The starting design is a 70-residue minibinder with four helices, modelled against a DUF1801 domain-containing protein from Arthrobacter. Its first helix lies across the target's β-strands, its second reaches the target's arginines at one side, and the remaining two meet an exposed tryptophan and another arginine. None of these binders has been made or tested, and every structure and binding effect is computed.

Target: MRDLHHPFKEVIGVLRSEILSLDPGITEQIKWKAPSFGFAGADRVTLNLRPTDRLQIVLHRGAKTRDDVVGFQFVDEAGLVQWLAPDRGTVSFTSADDAERKRGEFLRLVDRWMRV

Starting design: SEEEVEEALDVLLMIAAHEAASASDVEFLRRWARRNGVSEERVERAARKLMEDYPEMREVLEEILRKLRQ

Co-folded model of the target and the binder:
């Protein structure tokens, strides 16, 4: 975290703190030079720092938890997620202002996603 | 669009790597690639490029590629 070299470095720092504040059971690890956030033993939200023109956040469920839900469905009320499948997708922020505009709905989304 | 397909491929590879090349992630990637007209060669090229950016992912990415060939 403190040696992060990314155009969205400040946004990442704020979002990291806010995600961890959603629930004391949320854990963070640095994996492949990026924060990954987990709950109940499964990583669920992972930052993708390869793009430099945006901050990309990857939503995934982990292989173990898929056994729990046949016909998995998740409602993205704000339409923030670009879905690749019903159980995986991305959220992108194109600027600090974009992140600020989406922050409330994003954090509500993450709070729900961590528990799927 | 081809840009969206390339981005999706990169994201799907990253998810599979984070999930330790699970059988379900590899099968999803195989089906997704078929559905989108993405060849095995193109998947391998994307994985090799990802290895260049993240050398520590080489082992898991090679496992993904090995499983895809099965």
């Amino acid at each position: 975290m403190r040696d992060l070299h990314h155009p969205f470095k400040e946004v990442i720092g704020v979002l990291r703190s806010e995600i961890l504040s959603l629930d004391p059971g949320i854990t963070e690890q640095i994996k492949w030079k990026a924060p990954s956030f987990g709950f109940a033993g499964a990583d669920r939200v992972t930052l993708n720092l390869r793009p430099t023109d945006r901050l990309q956040i990857v939503l995934h469920r982990g292989a173990k938890t898929r056994d729990d839900v046949v016909g998995f469905q998740f409602v993205d009320e704000a339409g923030l997620v670009q879905w690749l499948a019903p159980d995986r997708g991305t959220v992108s922020f194109t600027s600090a202002d974009d992140a600020e505009r989406k922050r409330g709905e994003f954090l509500r989304l993450v709070d729900r996603w961590m528990r799927v | 669009s081809e840009e969206e397909v390339e981005e999706a491929l990169d994201v799907l590879l990253m998810i599979a790597a984070h999930e330790a090349a699970s059988a379900s992630d590899v099968e999803f990637l195989r089906r997704w690639a078929r559905r989108n007209g993405v060849s095995e060669e193109r998947v391998e090229r994307a994985a090799r490029k990802l290895m260049e950016d993240y050398p520590e992912m080489r082992e898991v990415l090679e496992e993904i590629l090995r499983k895809l060939r099965q």

Each step is compared with the reference, the best design up to that point. Edits are always to the binder.

## Step 1: Positions 11, 19 and 25

What happens with serine in place of Val11 and glutamine in place of both Glu19 and Asp25? Val11 rests on target Val58, Leu84 and Thr90. Glu19 bonds to target His60, Gly62 and Arg66, and Asp25 pairs with target Arg66 and Arg88.

Prediction: Predicted affinity is much lower. Ser11 trades its packing for a hydrogen bond to target Gln56, and the glutamines form hydrogen bonds but no salt bridges. Lost hydrophobic contact and lost charge may both contribute.

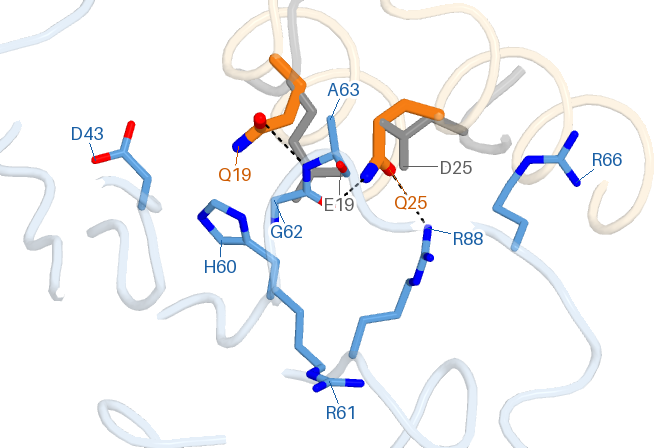
Glutamine in place of Glu19 and Asp25 near target His60, Arg66 and Arg88, with old side chains gray, new ones orange and target residues blue. The close-ups each come from a single predicted structure, whose polar contacts are dashed; the description keeps to bonds found in a majority of the models.

## Step 2: Positions 17, 19 and 53

How does the design fare with histidine in place of Ala17, aspartate in place of Glu19 and serine in place of Asp53? Ala17 touches target Trp32, Glu19 engages target His60, Gly62 and Arg66, and Asp53 pairs with target Arg50.

Prediction: The edits are predicted to be neutral and are not kept. His17 only grazes the tryptophan, Asp19 lies against target Gly62 and Ala63, and Ser53 hydrogen-bonds to target Arg50. Retaining a charge at 19 and a polar contact at 53 may suffice.

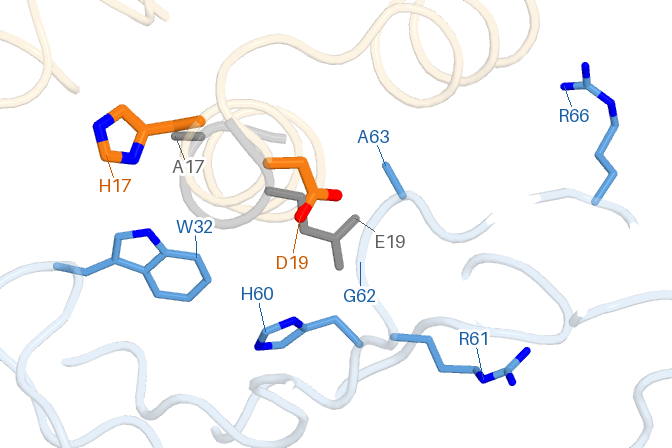
Aspartate in place of Glu19 and histidine in place of Ala17, with target Trp32, His60 and Arg66.

## Step 3: Positions 24, 28 and 63

What follows from glutamate in place of Ser24, valine in place of Phe28 and arginine in place of Glu63? In helix 2, Ser24 hydrogen-bonds to target Arg66 and Phe28 covers target Ala85 and Arg88. Glu63 has no stable target contact.

Prediction: The calculation favors this set, and it becomes the reference. Glu24 meets target Ala63 and Lys64, Val28 stays against target Arg88, and Arg63 remains uninvolved. An acid plausibly suits this basic loop, though no single edit can be credited.

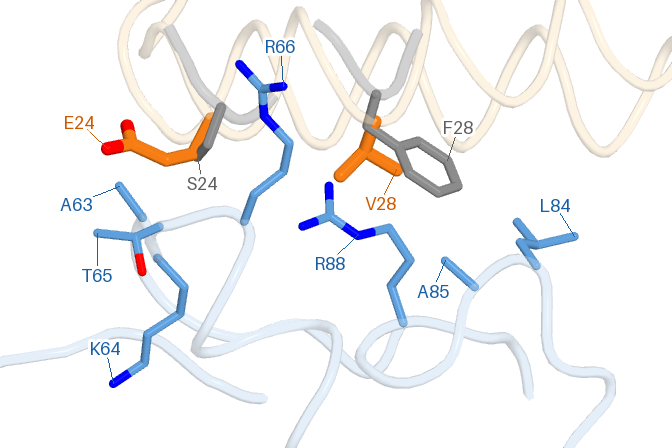
Glutamate in place of Ser24 and valine in place of Phe28, beside target Lys64, Arg66 and Arg88.

## Step 4: Positions 14, 28 and 50

What is the effect of glutamine in place of Met14 and tyrosine in place of both Val28 and Leu50? The existing residues lie against target Asn48, Arg88 and Arg50, respectively.

Prediction: The predicted effect is negative. All three contacts survive, and Gln14 and Tyr28 add hydrogen bonds to the target backbone, while binder Ala8 leaves target Leu84. The new bonds may not repay the cost of taking polar groups out of water.

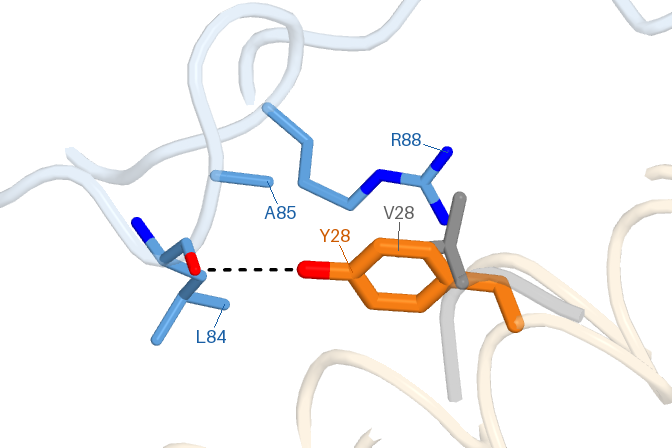
Tyrosine in place of Val28, with target Leu84, Ala85 and Arg88.

## Step 5: Positions 19 and 56

What about isoleucine in place of Glu19 and arginine in place of Glu56? In this reference, Glu19 only brushes target Asp43, His60 and Gly62. Glu56, in helix 4, rests on target Trp32 and pairs with target Lys33.

Prediction: The pair is predicted to impair binding severely, and no reliable placement of the binder emerges. Removing two acids and adding a positive charge probably suits this basic surface poorly.

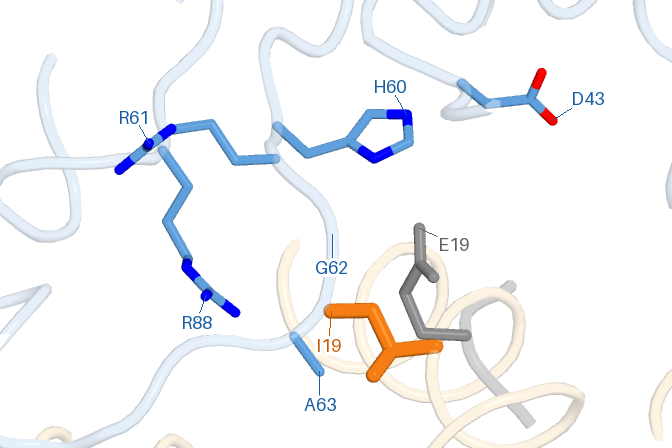
Isoleucine in place of Glu19, overlaid on the earlier design's pose near target Asp43, His60 and Gly62.

## Step 6: Positions 10 and 31

What comes of phenylalanine in place of Asp10 and histidine in place of Arg31? Asp10 forms a salt bridge with target Arg50, while binder Arg31 has no lasting target contact.

Prediction: Predicted affinity is about the same, so the reference stands. Phe10 lies against target Arg50, binder Leu50 loses that contact, and His31 stays clear. Aromatic packing on the arginine may compensate for the salt bridge.

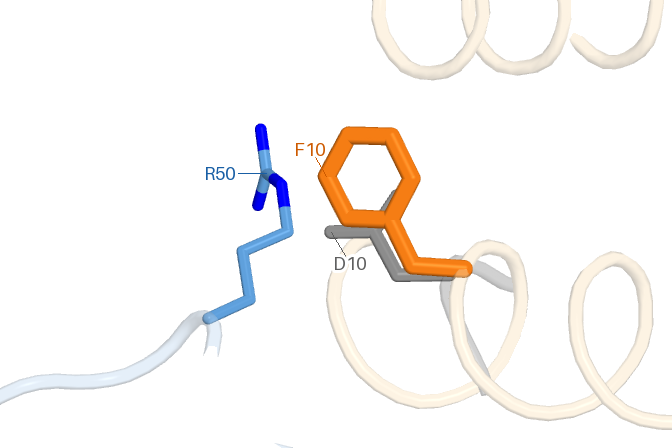
Phenylalanine in place of Asp10, beside target Arg50.

## Step 7: Positions 1 and 20

What does glycine do in place of both Ser1 and Ala20? Both lie outside the helices, and neither holds a contact with the target.

Prediction: The pair is predicted to be beneficial and is carried forward. Neither glycine engages the target, so direct contacts offer no explanation. Binder Glu19 regains its hydrogen bond to the backbone of target Gly62, perhaps helped by a more flexible neighbor.

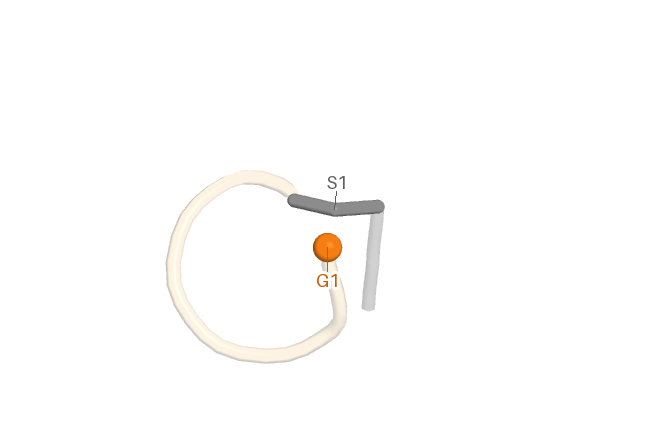
Glycine in place of Ser1, with no target residue close enough to draw.

## Step 8: Positions 24, 53 and 54

How do aspartate in place of Glu24, isoleucine in place of Asp53 and lysine in place of Tyr54 compare? Glu24 now pairs with target Arg66 and Asp53 with target Arg50. Tyr54 lies on target Trp32, Lys33 and Arg50.

Prediction: The calculation disfavors them. Asp24 and Ile53 make only glancing contacts, and Lys54 keeps just target Arg50. Two lost salt bridges are a likely cause, with aspartate apparently too short at 24.

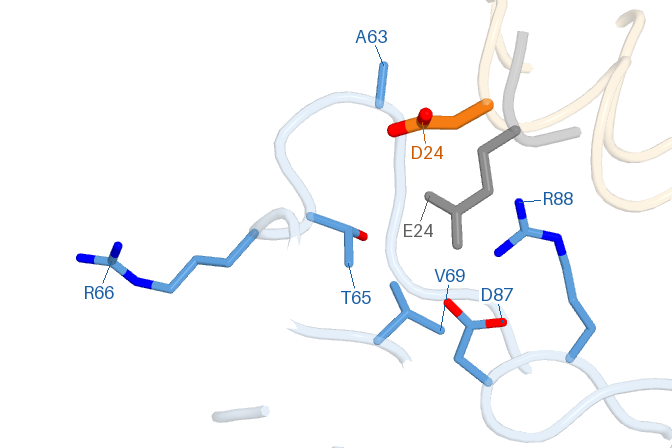
Aspartate in place of Glu24, near target Arg66, Asp87 and Arg88.

## Step 9: Positions 14 and 18

What results from isoleucine in place of Met14 and phenylalanine in place of His18? Met14 touches target Asn48 and Arg50. His18 sits against target Lys31 and His60 and hydrogen-bonds to target Ser36 and Asp43.

Prediction: Predicted affinity hardly changes, and neither edit is kept. Ile14 loosens its contacts, while Phe18 fills the histidine's site and also reaches target Trp32. Broader packing may offset the lost side-chain hydrogen bonds.

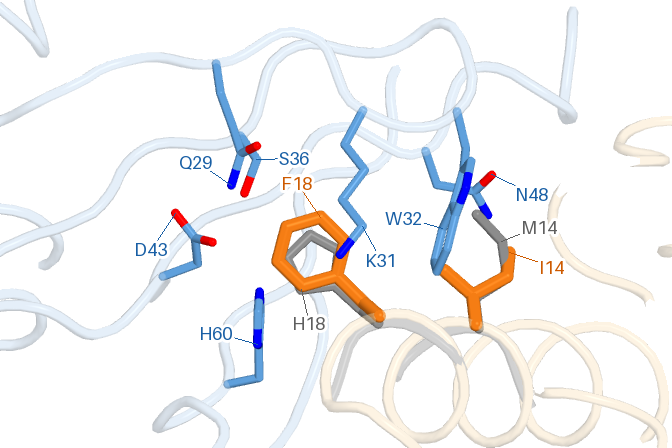
Phenylalanine in place of His18 and isoleucine in place of Met14, with target Trp32, Asp43, Asn48 and His60.

## Step 10: Position 7

What happens with asparagine in place of Glu7? This helix 1 glutamate forms a salt bridge with target Arg54 and a hydrogen bond with target Gln56.

Prediction: Predicted affinity is higher, and Asn7 joins the reference. It gives up the salt bridge but keeps the hydrogen bond, and binder Ala8 settles onto target Leu84. The shorter side chain may let the helix seat better.

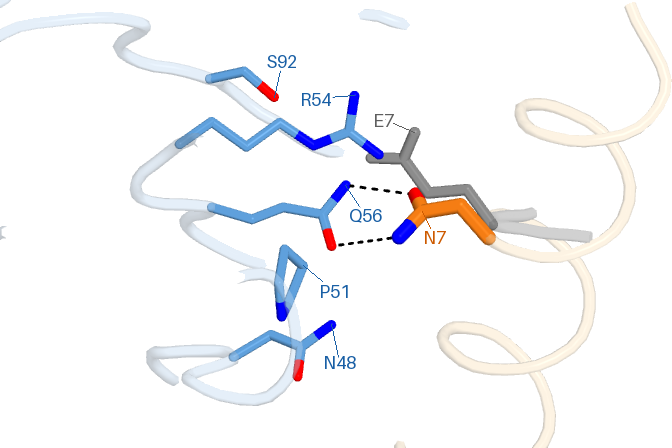
Asparagine in place of Glu7, near target Arg54 and Gln56.

## Step 11: Positions 7, 8 and 25

What is expected from threonine in place of both Asn7 and Ala8, with glutamine in place of Asp25? Asn7 bonds to target Gln56, Ala8 touches target Leu84, and Asp25 pairs with target Arg88.

Prediction: The set is predicted to be strongly deleterious. Thr8 keeps its contact, but Thr7 loses the hydrogen bond, and binder Met14 leaves target Asn48 and Arg50. Gln25 hydrogen-bonds to target Ala63 and Arg88, probably a poor substitute for a salt bridge. Threonine also tends to destabilize helices.

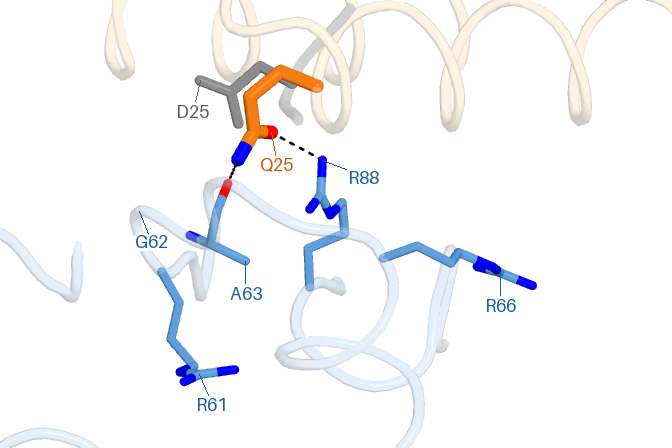
Glutamine in place of Asp25, with target Ala63, Arg66 and Arg88.

## Step 12: Positions 18 and 28

How does tryptophan fare in place of both His18 and Val28? His18 bonds to target Lys31 and Asp43, and Val28 leans on target Arg88.

Prediction: Predicted affinity is lower. Trp18 spreads over target Trp32, Thr46, Val58 and His60 but loses the hydrogen bonds. Trp28 shifts to target Val69, Ala85 and Pro86. The rings may be too large to preserve the earlier fit.

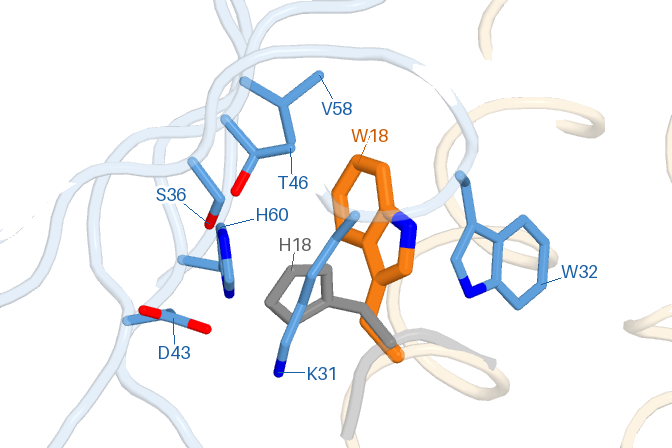
Tryptophan in place of His18, among target Trp32, Asp43, Thr46 and His60.

## Step 13: Positions 7 and 19

What follows from glutamate in place of Asn7 and arginine in place of Glu19? Asn7 hydrogen-bonds to target Gln56, and Glu19 to target His60 and the Gly62 backbone.

Prediction: These edits are predicted to impair binding. Glu7 restores the salt bridge with target Arg54. Arg19 bonds to target Asp43 and His60 but approaches the like charge of target Arg44. Repulsion may contribute, although undoing step 10 could explain the loss by itself.

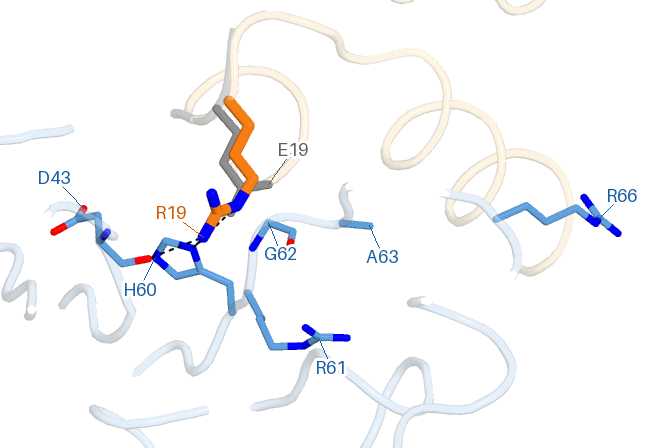
Arginine in place of Glu19, near target Asp43, His60 and Arg61.

## Step 14: Positions 7, 32 and 53

What about proline in place of Asn7, tyrosine in place of the binder's Trp32 and alanine in place of Asp53? Asn7 bonds to target Gln56, binder Trp32 skims target Leu84, and Asp53 pairs with target Arg50.

Prediction: The combination is disfavored by the calculation. All three new residues make only faint contact, so a hydrogen bond and a salt bridge disappear. Proline may also distort helix 1.

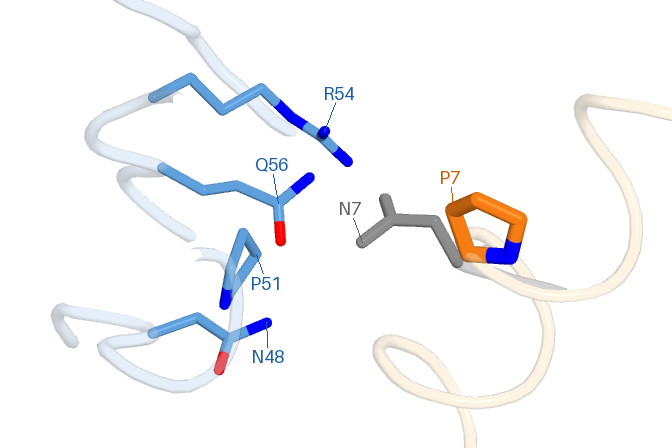
Proline in place of Asn7, near target Arg54 and Gln56.

## Step 15: Position 57

What does leucine do in place of Met57, a helix 4 residue resting on target Trp32?

Prediction: Its predicted effect is negative. Leu57 scarcely reaches the ring, and binder Met14 loses target Asn48. Methionine's longer, unbranched chain probably fits against the tryptophan better.

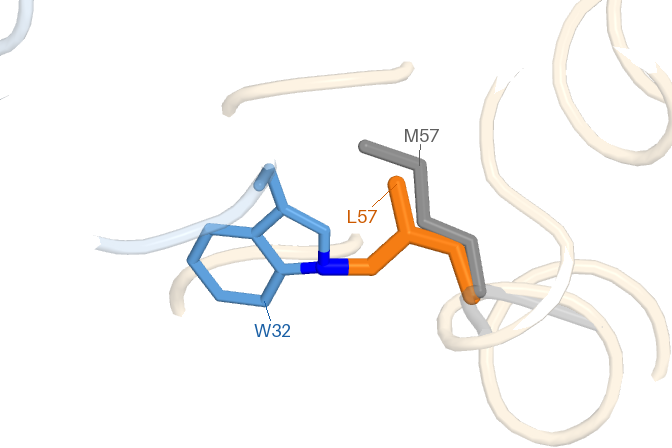
Leucine in place of Met57, beside target Trp32.

## Step 16: Position 54

What does glutamate do in place of Tyr54, a loop residue lying on target Trp32, Lys33 and Arg50?

Prediction: The edit is predicted to be neutral, and tyrosine stays. Glu54 only brushes the tryptophan and lysine. Either the tyrosine's packing adds little, or attraction to nearby positive charges makes up for it.

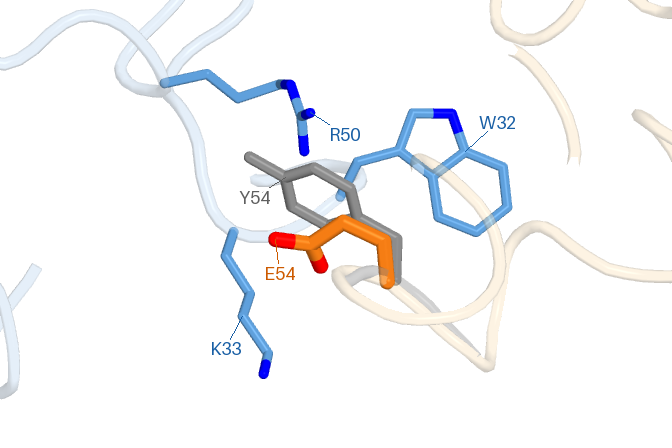
Glutamate in place of Tyr54, with target Trp32, Lys33 and Arg50.

## Step 17: Positions 11, 19 and 56

What comes of tryptophan in place of Val11, leucine in place of Glu19 and phenylalanine in place of Glu56? Val11 sits on target Val58, Leu84 and Thr90, Glu19 bonds to target His60 and Gly62, and Glu56 touches target Trp32.

Prediction: Predicted affinity is far lower, and the modelled binder finds no dependable position. Tryptophan may overfill the valine's site, while the other edits again remove two acids.

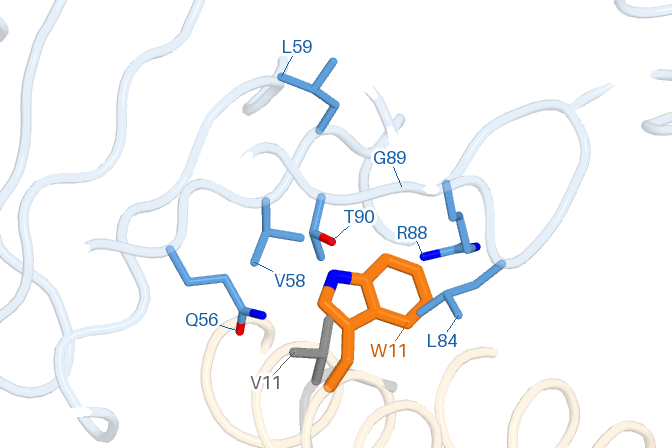
Tryptophan in place of Val11, with target Val58, Leu84 and Thr90.

## Step 18: Positions 15 and 54

What results from histidine in place of Ile15 and aspartate in place of Tyr54? Ile15 nestles against target Val58, His60 and Arg88, and Tyr54 against target Trp32, Lys33 and Arg50.

Prediction: The calculation strongly disfavors the pair. His15 hydrogen-bonds to target His60 and Arg88 but leaves Val58, and nearby helix 1 contacts fall away. Asp54 pairs with target Lys33. Since glutamate was tolerated at 54, the polar ring at 15 is the likelier cause.

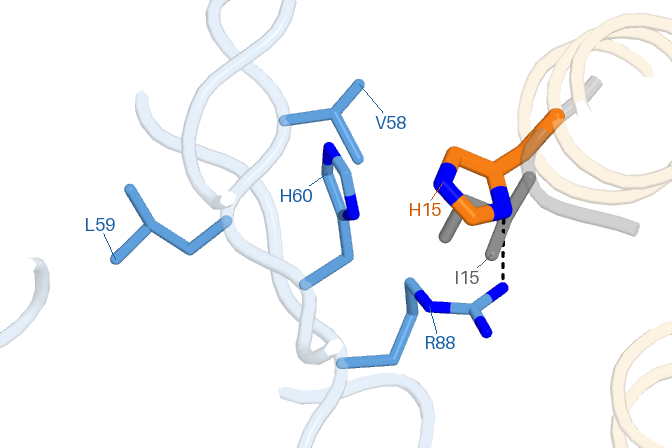
Histidine in place of Ile15, with target Val58, His60 and Arg88.

## Step 19: Positions 24, 25 and 56

How does the design fare with tyrosine in place of Glu24, leucine in place of Asp25 and valine in place of Glu56? Glu24 pairs with target Arg66, Asp25 pairs with target Arg88, and Glu56 touches target Trp32.

Prediction: The predicted effect is strongly negative. Tyr24 lies along the target loop from Ala63 to Val69 and bonds to target Asp87, but Leu25 and Val56 make little contact. The added packing apparently cannot replace three acids.

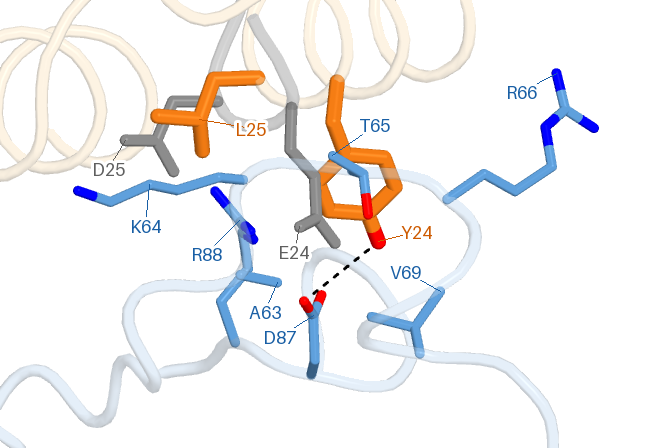
Tyrosine in place of Glu24 and leucine in place of Asp25, near target Arg66, Asp87 and Arg88.

## The best design

The best design is the reference from step 10, carrying Gly1, Asn7, Gly20, Glu24, Val28 and Arg63. Its predicted affinity is much higher than that of the start, and its interface is modelled with confidence.

Final design: GEEEVENALDVLLMIAAHEGASAEDVEVLRRWARRNGVSEERVERAARKLMEDYPEMREVLERILRKLRQ

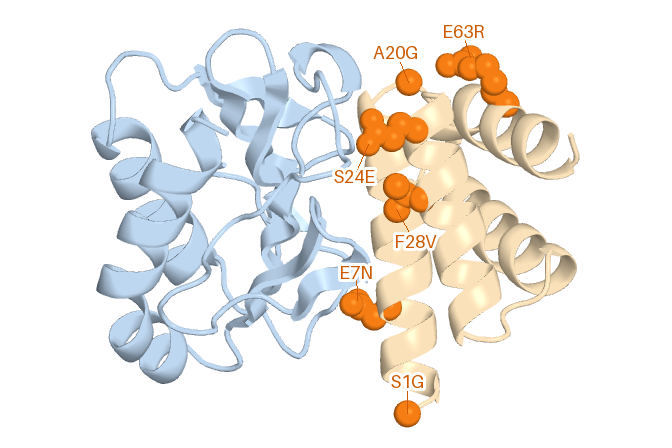
The whole final complex, with the target pale blue, the binder pale orange and side chains that differ from the start as orange spheres.

## What this target wants

The predictions favor a helix laid across the target's strands, with compact hydrophobic residues at binder positions 11 and 15 covering target Val58 and its neighbors. Asparagine is preferred to glutamate at 7, facing target Gln56, and methionine to leucine at 57, facing target Trp32. These two preferences rest on single edits, whereas most others are inferred from combinations.

Around that center, the calculation favors acids: Glu19 by target His60 and Gly62, Glu24 by target Arg66, Asp25 by target Arg88, and Glu56 near target Trp32 and Lys33. Position 53 appears to suit a small polar residue that can bond to target Arg50. Histidine or phenylalanine is accommodated at 18 and valine at 28, while positions 10 and 54 allow either an acid or an aromatic ring.

The predictions argue against polar residues at 11 or 15, tryptophan at 11, 18 or 28, and removing the negative charge at 19, 25 or 56. On this target, extra hydrogen bonds or bulk do not by themselves raise predicted affinity.